Side-chain changes in a minibinder against Thioclava cytochrome c

The most distinctive residue of this site on Thioclava cytochrome c is the histidine of the Cys-X-X-Cys-His motif, the signature of heme attachment in c-type cytochromes. The binder has 63 residues, forming two helices and a C-terminal tail. All structures and effects here come from computational prediction, and none has been confirmed by experiment.

Target sequence: MRKSLLALTFLLPATAVLAQSPEDAVKARQGYFEMLGAQMAVLGPMAQGKIDFDATKAQIATDNIAALAKVNVAPLFMEGTSTDDMADTKAKPEIWSNMELFGEKATAFHEAAAEISAAAGSLETLQPAVGKLGGSCKGCHDEFRAK

Starting binder sequence: PEEMDDEMEEDFERYAEQVLKRIKERNGDDELTDEELRALLRKMRRSFLEFYEEFEDMVYLNM

The predicted pose of the binder on its target:
């Protein structure tokens, strides 16, 4: 009698790794950029002279940007999540055909964002730091963001 | 050479006043001549215009 042969009928990788879906990766990176944009909406008007400088609000927003700079967003730019693949993104396919330049733009952003908390103490230091961060955003968008 | 419209001029004046106030508080410098002050304001105006262009490009960050 061989009862052990009937117990053999399963399966299953106990280590089924849930692959991140392309749609979820796009939603996650868009959420990241929305959080970043909310901080810039605080800082921009101060640096433009449209409202008075507020050191407490500037410190909070710049600290939040520095925290966001620690996030590695590169995994959220999955292949197959460009404007060629999906309707709900502005990420150009050139990101994946020119990854060296994309990496350089990401580095410029991370460096500018990591420095900005130290600049929040006065308007004269904040304004050029927000400008440097903005230049890093534009540098990436000019190459890699669809209109 | 770039031009400022009236809104940008008001924004620049508000920005420049805050910066100049801090410089006076830090240095207490009575030695700025009219020429030195004009030179400083020209530098600040140039930096402000460059920033204003950079910020406009940052308005939409989504990718």
């Amino acid at each position: 009698m061989r009862k052990s042969l009937l117990a053999l009928t399963f399966l299953l990788p106990a280590t089924a790794v849930l692959a991140q879906s392309p749609e979820d990766a796009v939603k996650a990176r868009q959420g990241y950029f929305e959080m970043l944009g909310a901080q810039m909406a605080v800082l921009g008007p101060m640096a433009q002279g449209k409202i008075d400088f507020d050191a407490t609000k500037a410190q909070i927003a710049t600290d939040n940007i520095a925290a966001l700079a620690k996030v590695n967003v590169a995994p959220l730019f999955m292949e197959g999540t460009s404007t060629d693949d999906m309707a709900d993104t502005k990420a150009k396919p050139e990101i994946w055909s020119n990854m060296e330049l994309f990496g350089e733009k990401a580095t410029a952003f991370h460096e500018a964002a990591a420095e900005i908390s130290a600049a929040a103490g006065s308007l004269e230091t904040l304004q050029p730091a927000v400008g440097k961060l903005g230049g890093s955003c534009k540098g990436c968008h000019d190459e890699f963001r669809a209109k | 050479p770039e031009e400022m419209d009236d809104e940008m001029e008001e924004d620049f004046e508000r920005y420049a006043e805050q910066v100049l106030k801090r410089i006076k508080e830090r240095n207490g410098d009575d030695e700025l001549t009219d020429e030195e002050l004009r030179a400083l304001l020209r530098k600040m105006r140039r930096s402000f215009l460059e920033f204003y262009e950079e910020f406009e490009d940052m308005v939409y960050l989504n990718m």

The binder's first helix lies against target residues 49–53 and 122–127. Its second helix runs from the target's Gln48 toward the motif, and its tail reaches the target's Phe33, His141 and Arg145. Every change is in the binder, and each variant is built on and compared with the incumbent, the best design so far.

(1) L61I alters a tail leucine that rests against the target's Leu36, Cys137 and His141. As far as binding goes, the change is predicted to be neutral, and the incumbent stays. Isoleucine reaches the same residues, suggesting that this patch accepts either branching pattern in an aliphatic side chain of this size.

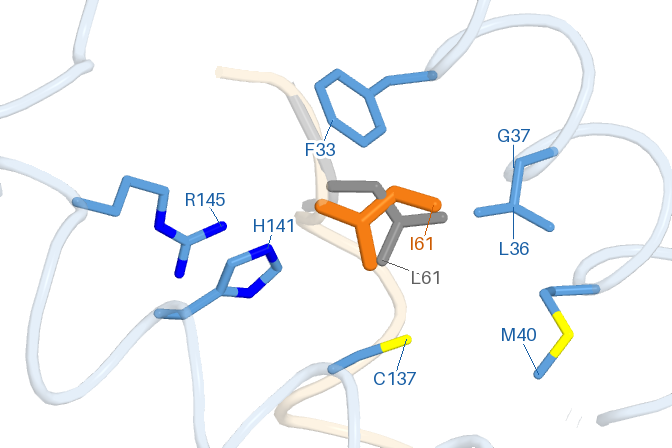
L61I near target Leu36, Cys137 and His141, with the old side chain gray, the new one orange and target residues blue. Each close-up shows one of several predicted models, with close polar atoms joined by dashes; the description keeps to bonds found in a majority of the models.

(2) M63L replaces the terminal methionine, which contacts the target's Phe33, Ala91, His141, Phe144 and Arg145 while its backbone hydrogen-bonds to Thr89 and Lys90. Predicted affinity is similar to the incumbent's, and methionine remains. Leucine keeps Phe33, Ala91 and Arg145 and trades His141 and Phe144 for Phe77, so this aromatic surface seems to accommodate more than one hydrophobic shape.

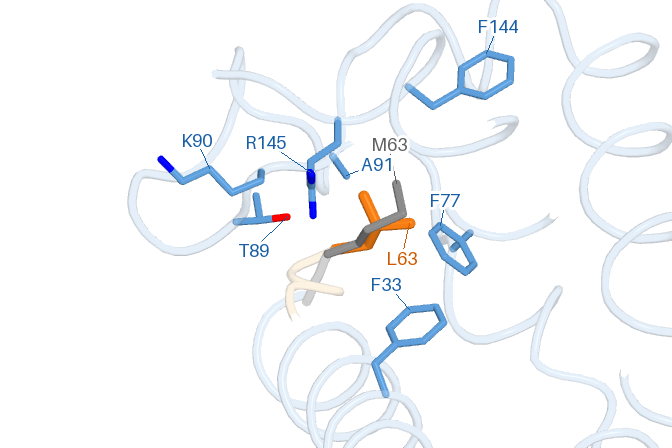
M63L among target Phe33, Phe77, Ala91, Phe144 and Arg145.

(3) F48Q changes a second-helix phenylalanine that lies against the target's Gln48. The variant underperforms the incumbent in prediction and is dropped. Its placement on the target is too uncertain for contacts to be read. The ring may supply a useful nonpolar face or support the binder's own fold.

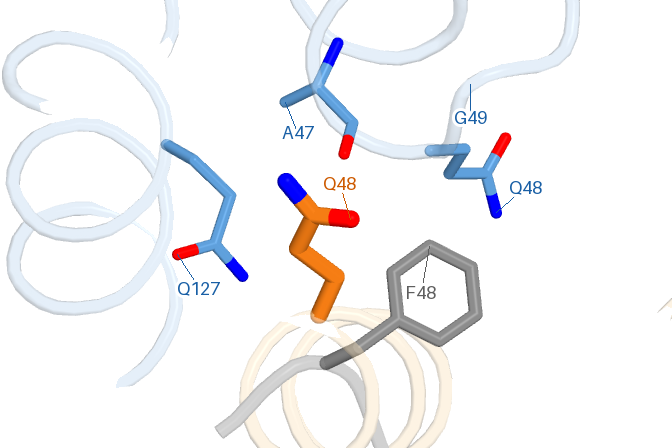
F48Q near target Ala47, Gln48 and Gly49, with the variant laid onto the earlier design's pose.

(4) E54N removes a second-helix glutamate that hydrogen-bonds to the backbone of the target's Gly135. With this change the predicted hold tightens, and the variant becomes the incumbent. Asparagine lies against the target's Lys138. Nearby, binder Asp57 exchanges its salt bridge with Lys138 for a hydrogen bond to His141, though it also approaches the like-charged Asp142. A shorter, neutral amide plausibly suits this glycine-rich target helix, where exposed backbone offers little compensation for burying a charge.

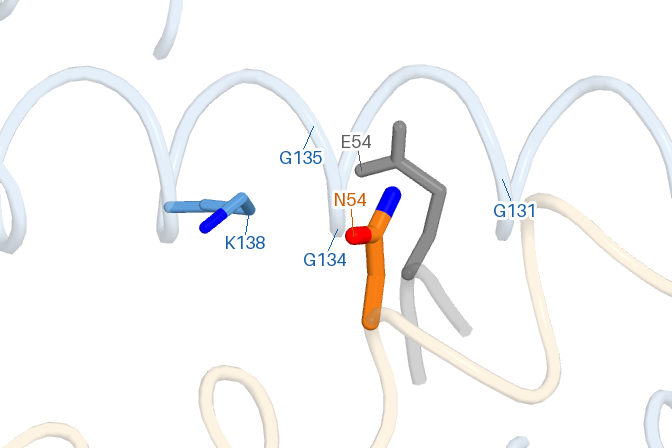
E54N beside target Gly131, Gly134, Gly135 and Lys138.

(5) D11A truncates a first-helix aspartate that forms a salt bridge with the target's Lys50. Computed affinity is diminished, and the change is not kept. Alanine only grazes the target's Gln48 and Gly49, and binder Glu7 also loses its bridge to Lys50. The aspartate probably helps to hold that lysine against the acidic start of the helix.

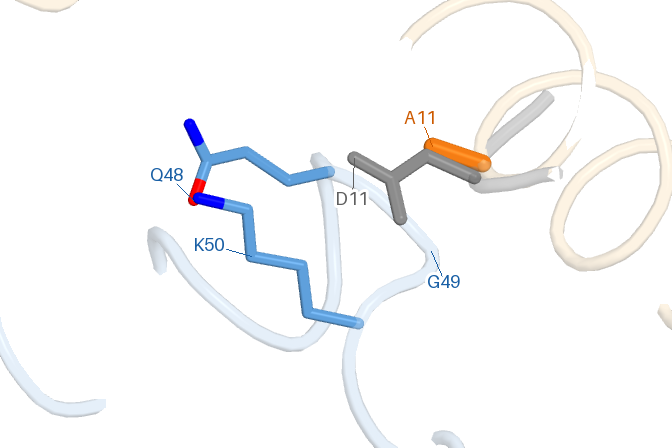
D11A facing target Gln48, Gly49 and Lys50.

(6) Y15F removes the hydroxyl from a first-helix tyrosine in contact with the target's Leu123 and Gln127. The change is predicted to be detrimental to binding, so tyrosine stays. Phenylalanine retains both contacts, while binder Ile23 loses touch with the target's Glu124 and binder Asp57 loses its hydrogen bond to His141. The local contacts do not explain the result.

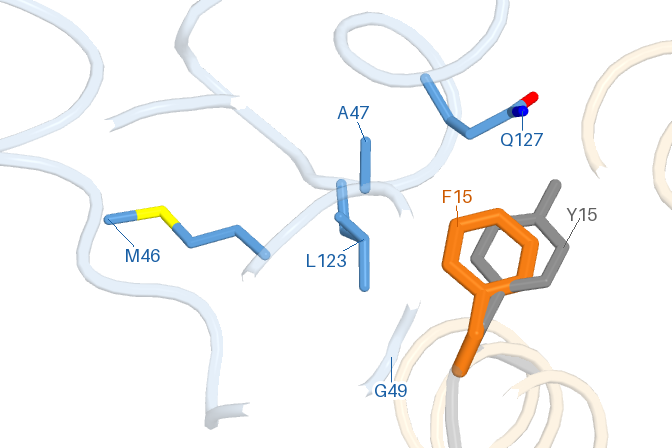
Y15F near target Ala47, Leu123 and Gln127.

(7) R14L replaces an arginine that extends along the target's Gly49, Lys50 and Ile51 and pairs with its Asp52. Predicted affinity is lower than the incumbent's, and the variant is set aside. Of these residues, leucine reaches only Gly49. The loop appears to favor a long side chain that can follow it and present a positive charge.

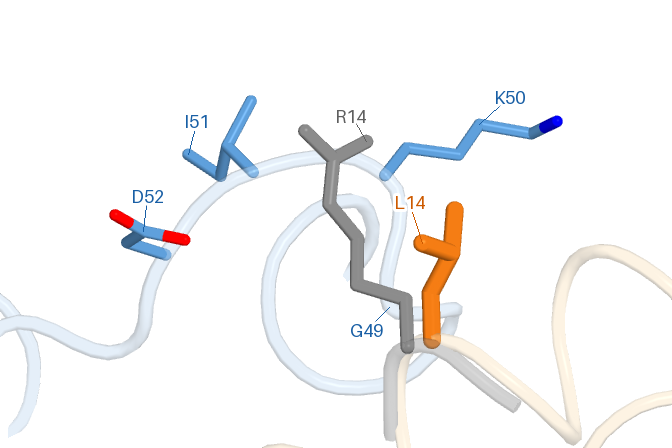
R14L along target Gly49, Lys50, Ile51 and Asp52.

(8) Q18Y substitutes a glutamine that hydrogen-bonds to the backbone of the target's Phe53 and touches its Leu123. The variant falls far below the incumbent in prediction and is discarded. No reliable bound arrangement emerges. A rigid aromatic ring may be too bulky for this position and unable to reproduce the backbone hydrogen bond.

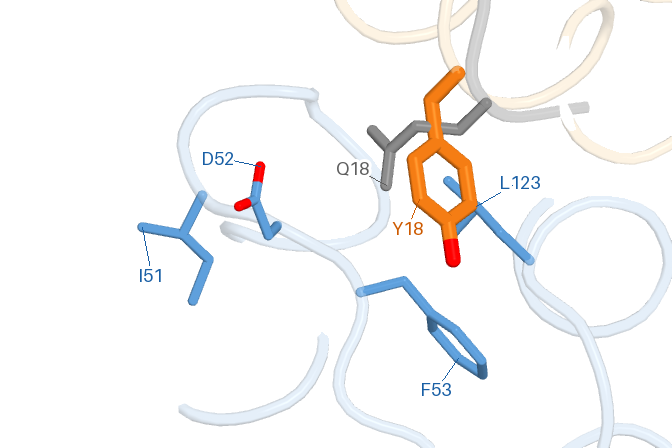
Q18Y near target Asp52, Phe53 and Leu123.

(9) F55M exchanges a second-helix phenylalanine lying over the target's Gly44 and Gln48. The modelled hold tightens greatly, making this variant the incumbent. Methionine itself only brushes Gln48, but binder Tyr52 gains a hydrogen bond to that residue, and binder Asn54 gains one to the backbone of Gly131. Binder Ser47 and Leu61 lose contacts with the target's Gln127 and Phe33, respectively. A slimmer, flexible side chain may let the helix settle better, although the contacts hardly account for so large a gain.

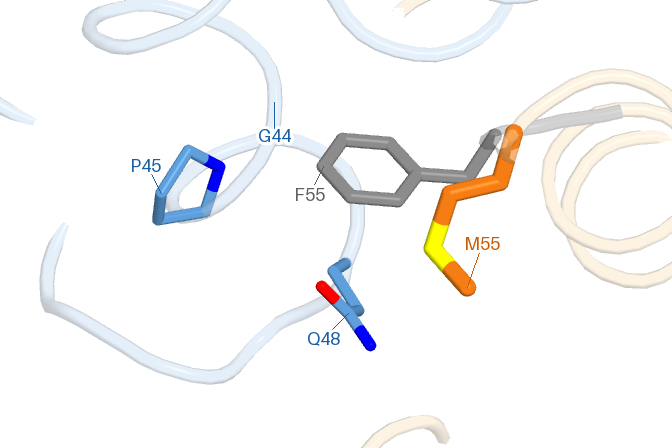
F55M opposite target Gly44, Pro45 and Gln48.

(10) R22E and L40K are introduced together. In the incumbent, Arg22 has no persistent target contact, and Leu40 only skims the target's Glu124. Predicted affinity is improved, and both changes are carried forward. Binder Glu22 lies against the target's Ser122 and Leu123 and hydrogen-bonds to the backbone of Leu123 and Glu124, while binder Lys40 forms a salt bridge with Glu124. A carboxylate suits the free backbone NH groups at the start of a helix, and lysine complements the acidic side chain. Either change or both may be responsible.

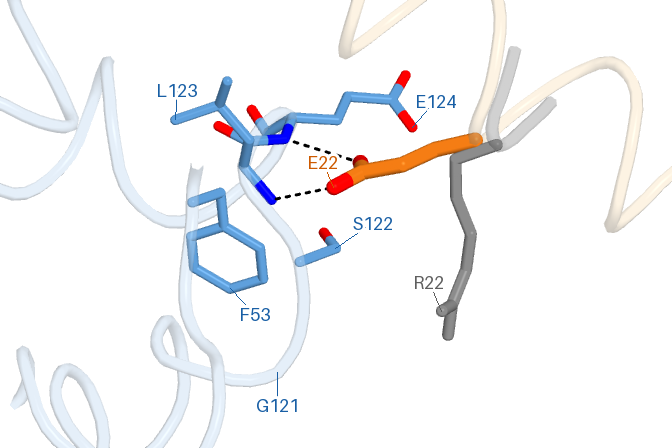
R22E beside target Ser122, Leu123 and Glu124.

(11) Q18E is combined with L61F. Gln18 contacts the target's Phe53 backbone and Leu123, and Leu61 now rests against its Leu36, Met40 and Cys137. The pair is predicted to be detrimental to binding, and neither is kept. Glu18 preserves the backbone hydrogen bond but brings a negative charge near the target's Asp52. Phe61 leaves the hydrophobic patch and makes only a glancing contact with Arg145. Charge repulsion and poor fit are both plausible causes and cannot be separated here.

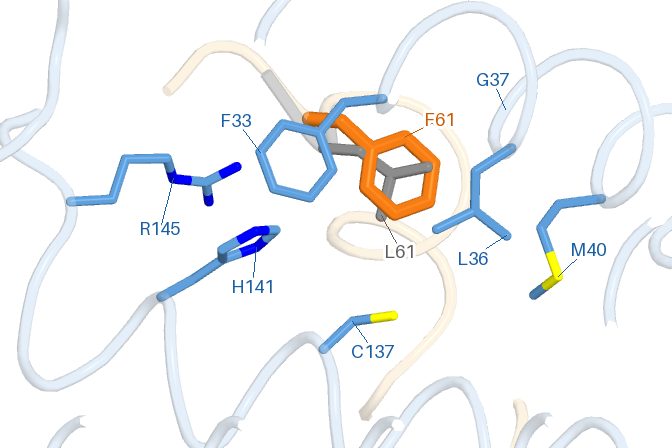
L61F with target Leu36, Met40, Cys137 and Arg145.

(12) N62Q lengthens a tail asparagine that touches the target's Gln30 and Phe33 and hydrogen-bonds to the Gln30 backbone. Predicted affinity is similar, leaving the incumbent in place. Glutamine keeps that hydrogen bond and gains one to the target's Glu34 but loses Phe33. These differences may roughly cancel.

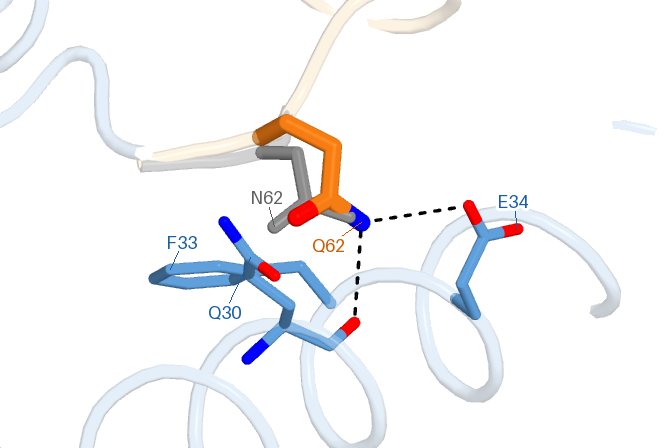
N62Q beside target Gln30, Phe33 and Glu34.

(13) L61E puts an acid in place of the leucine that contacts the target's Leu36, Met40 and Cys137. The variant underperforms the incumbent in prediction and is dropped. Glutamate abandons the patch and scarcely reaches Arg145, while binder Asp57 and Asn62 also lose contacts. The likely cause is the cost of placing a charge against a nonpolar surface, consistent with the tolerance of isoleucine.

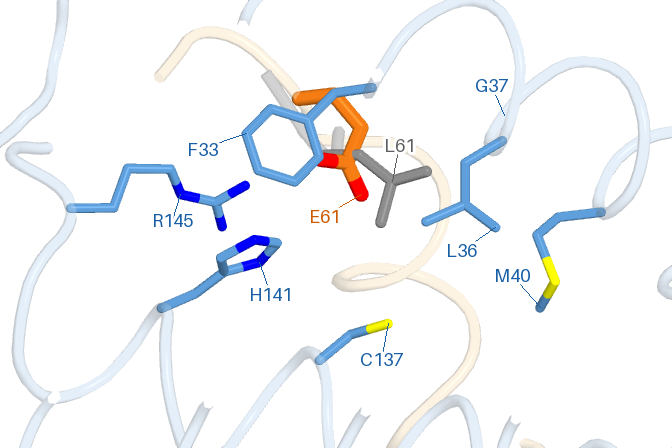
L61E with target Leu36, Met40, Cys137 and Arg145.

(14) K40R exchanges the lysine paired with the target's Glu124. The predicted hold is essentially unchanged, and lysine stays. Arginine forms the same salt bridge, so either positive group appears to serve.

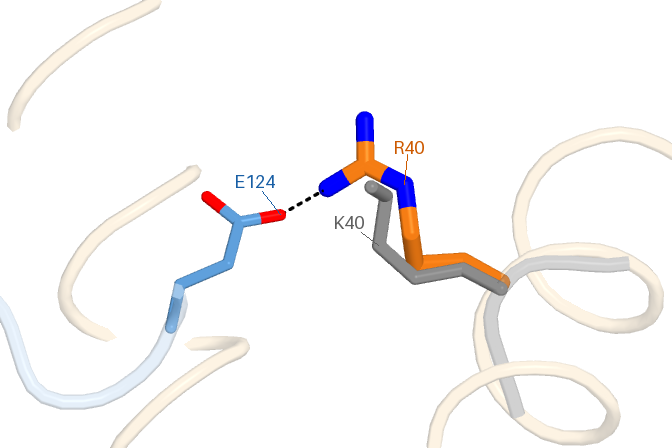
K40R opposite target Glu124.

(15) E7H and Y60E are made together. Glu7 forms a salt bridge with the target's Lys50, and the backbone of Tyr60 hydrogen-bonds to its Arg145. Computed affinity is retained without clear gain, so the incumbent stands. His7 makes no lasting contact, while Glu60 pairs with Arg145 and binder Asp57 loses its own bridge to that residue. Losses and gains may offset each other, but neither change is isolated.

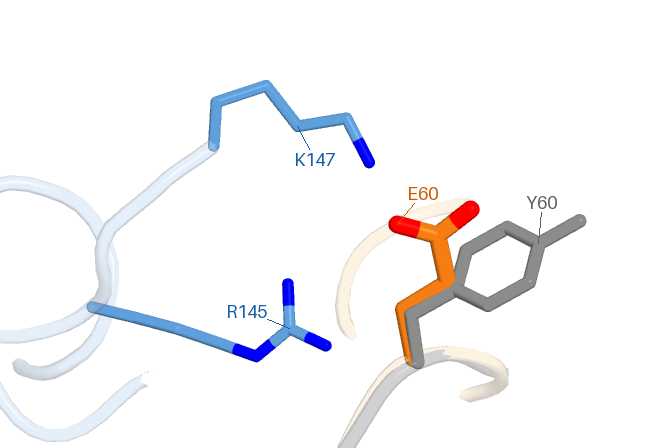
Y60E near target Arg145 and Lys147.

(16) M63S shortens the terminal methionine, which now contacts the target's Phe33, Ala91, Phe144 and Arg145, with backbone hydrogen bonds to Arg29 and residues 89–91. The change is predicted to be detrimental to binding and is not adopted. Serine makes no stable contact, so even the backbone bonds disappear. Given that leucine is tolerated, hydrophobic bulk probably anchors the chain end and positions its backbone.

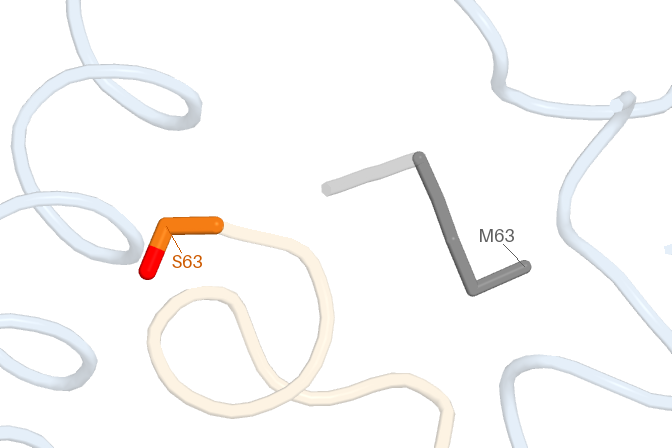
M63S with the old binder laid onto the new pose and no target residue close enough to be drawn.

(17) Y15V replaces the tyrosine that touches the target's Leu123 and Gln127. Predicted affinity is similar to the incumbent's, and tyrosine remains. Valine keeps only Leu123, while binder Ser47 trades its hydrogen bond to the target's Gln127 for contact with Pro128. Neither ring nor hydroxyl seems essential in this background, which leaves the earlier loss with phenylalanine unexplained.

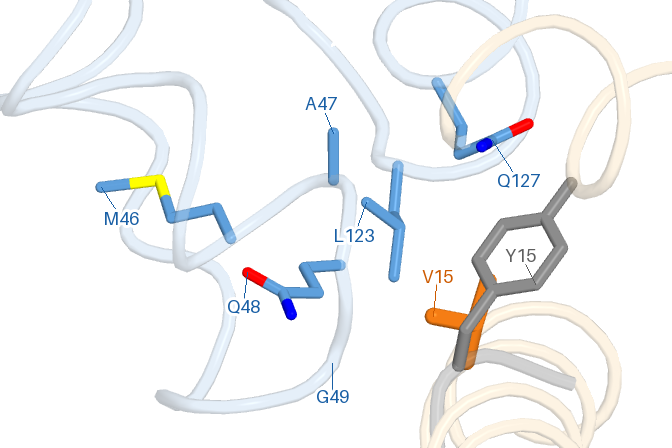
Y15V near target Ala47, Leu123 and Gln127.

The best design is variant 10, which carries E54N, F55M, R22E and L40K. It is predicted to bind far better than the starting design, with a confidently modelled interface.

Final binder sequence: PEEMDDEMEEDFERYAEQVLKEIKERNGDDELTDEELRAKLRKMRRSFLEFYENMEDMVYLNM

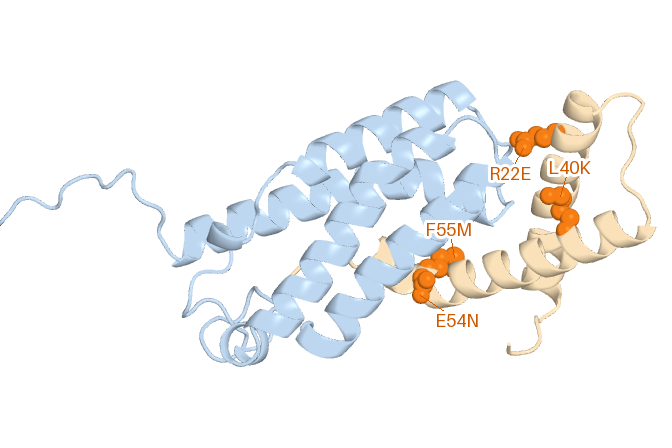
The final complex, with the target pale blue, the binder pale orange and side chains that differ from the start shown as orange spheres.

Along the binder's first helix, the predictions favor polar complementarity: Asp11 against the target's Lys50, the long Arg14 along the same loop, and Gln18 at the backbone of the target's Phe53. Near the target's Glu124 they favor an acid at binder position 22 together with lysine or arginine at 40. On the second helix, they favor keeping Phe48, with a small neutral amide at 54 and a flexible methionine at 55 facing glycine-rich target surfaces. In the tail, they favor leucine or isoleucine at 61 for the patch around the target's Leu36 and Cys137, and methionine or leucine at 63 against its Phe33. Position 62 accepts either amide, and position 15 accepts tyrosine or valine.

The predictions argue most strongly against aromatic bulk at binder positions 18 and 55. They also disfavor removing the charged side chains at 11 and 14, phenylalanine at 15, glutamine at 48, an acid at 54 or 61, and a small polar residue at 63.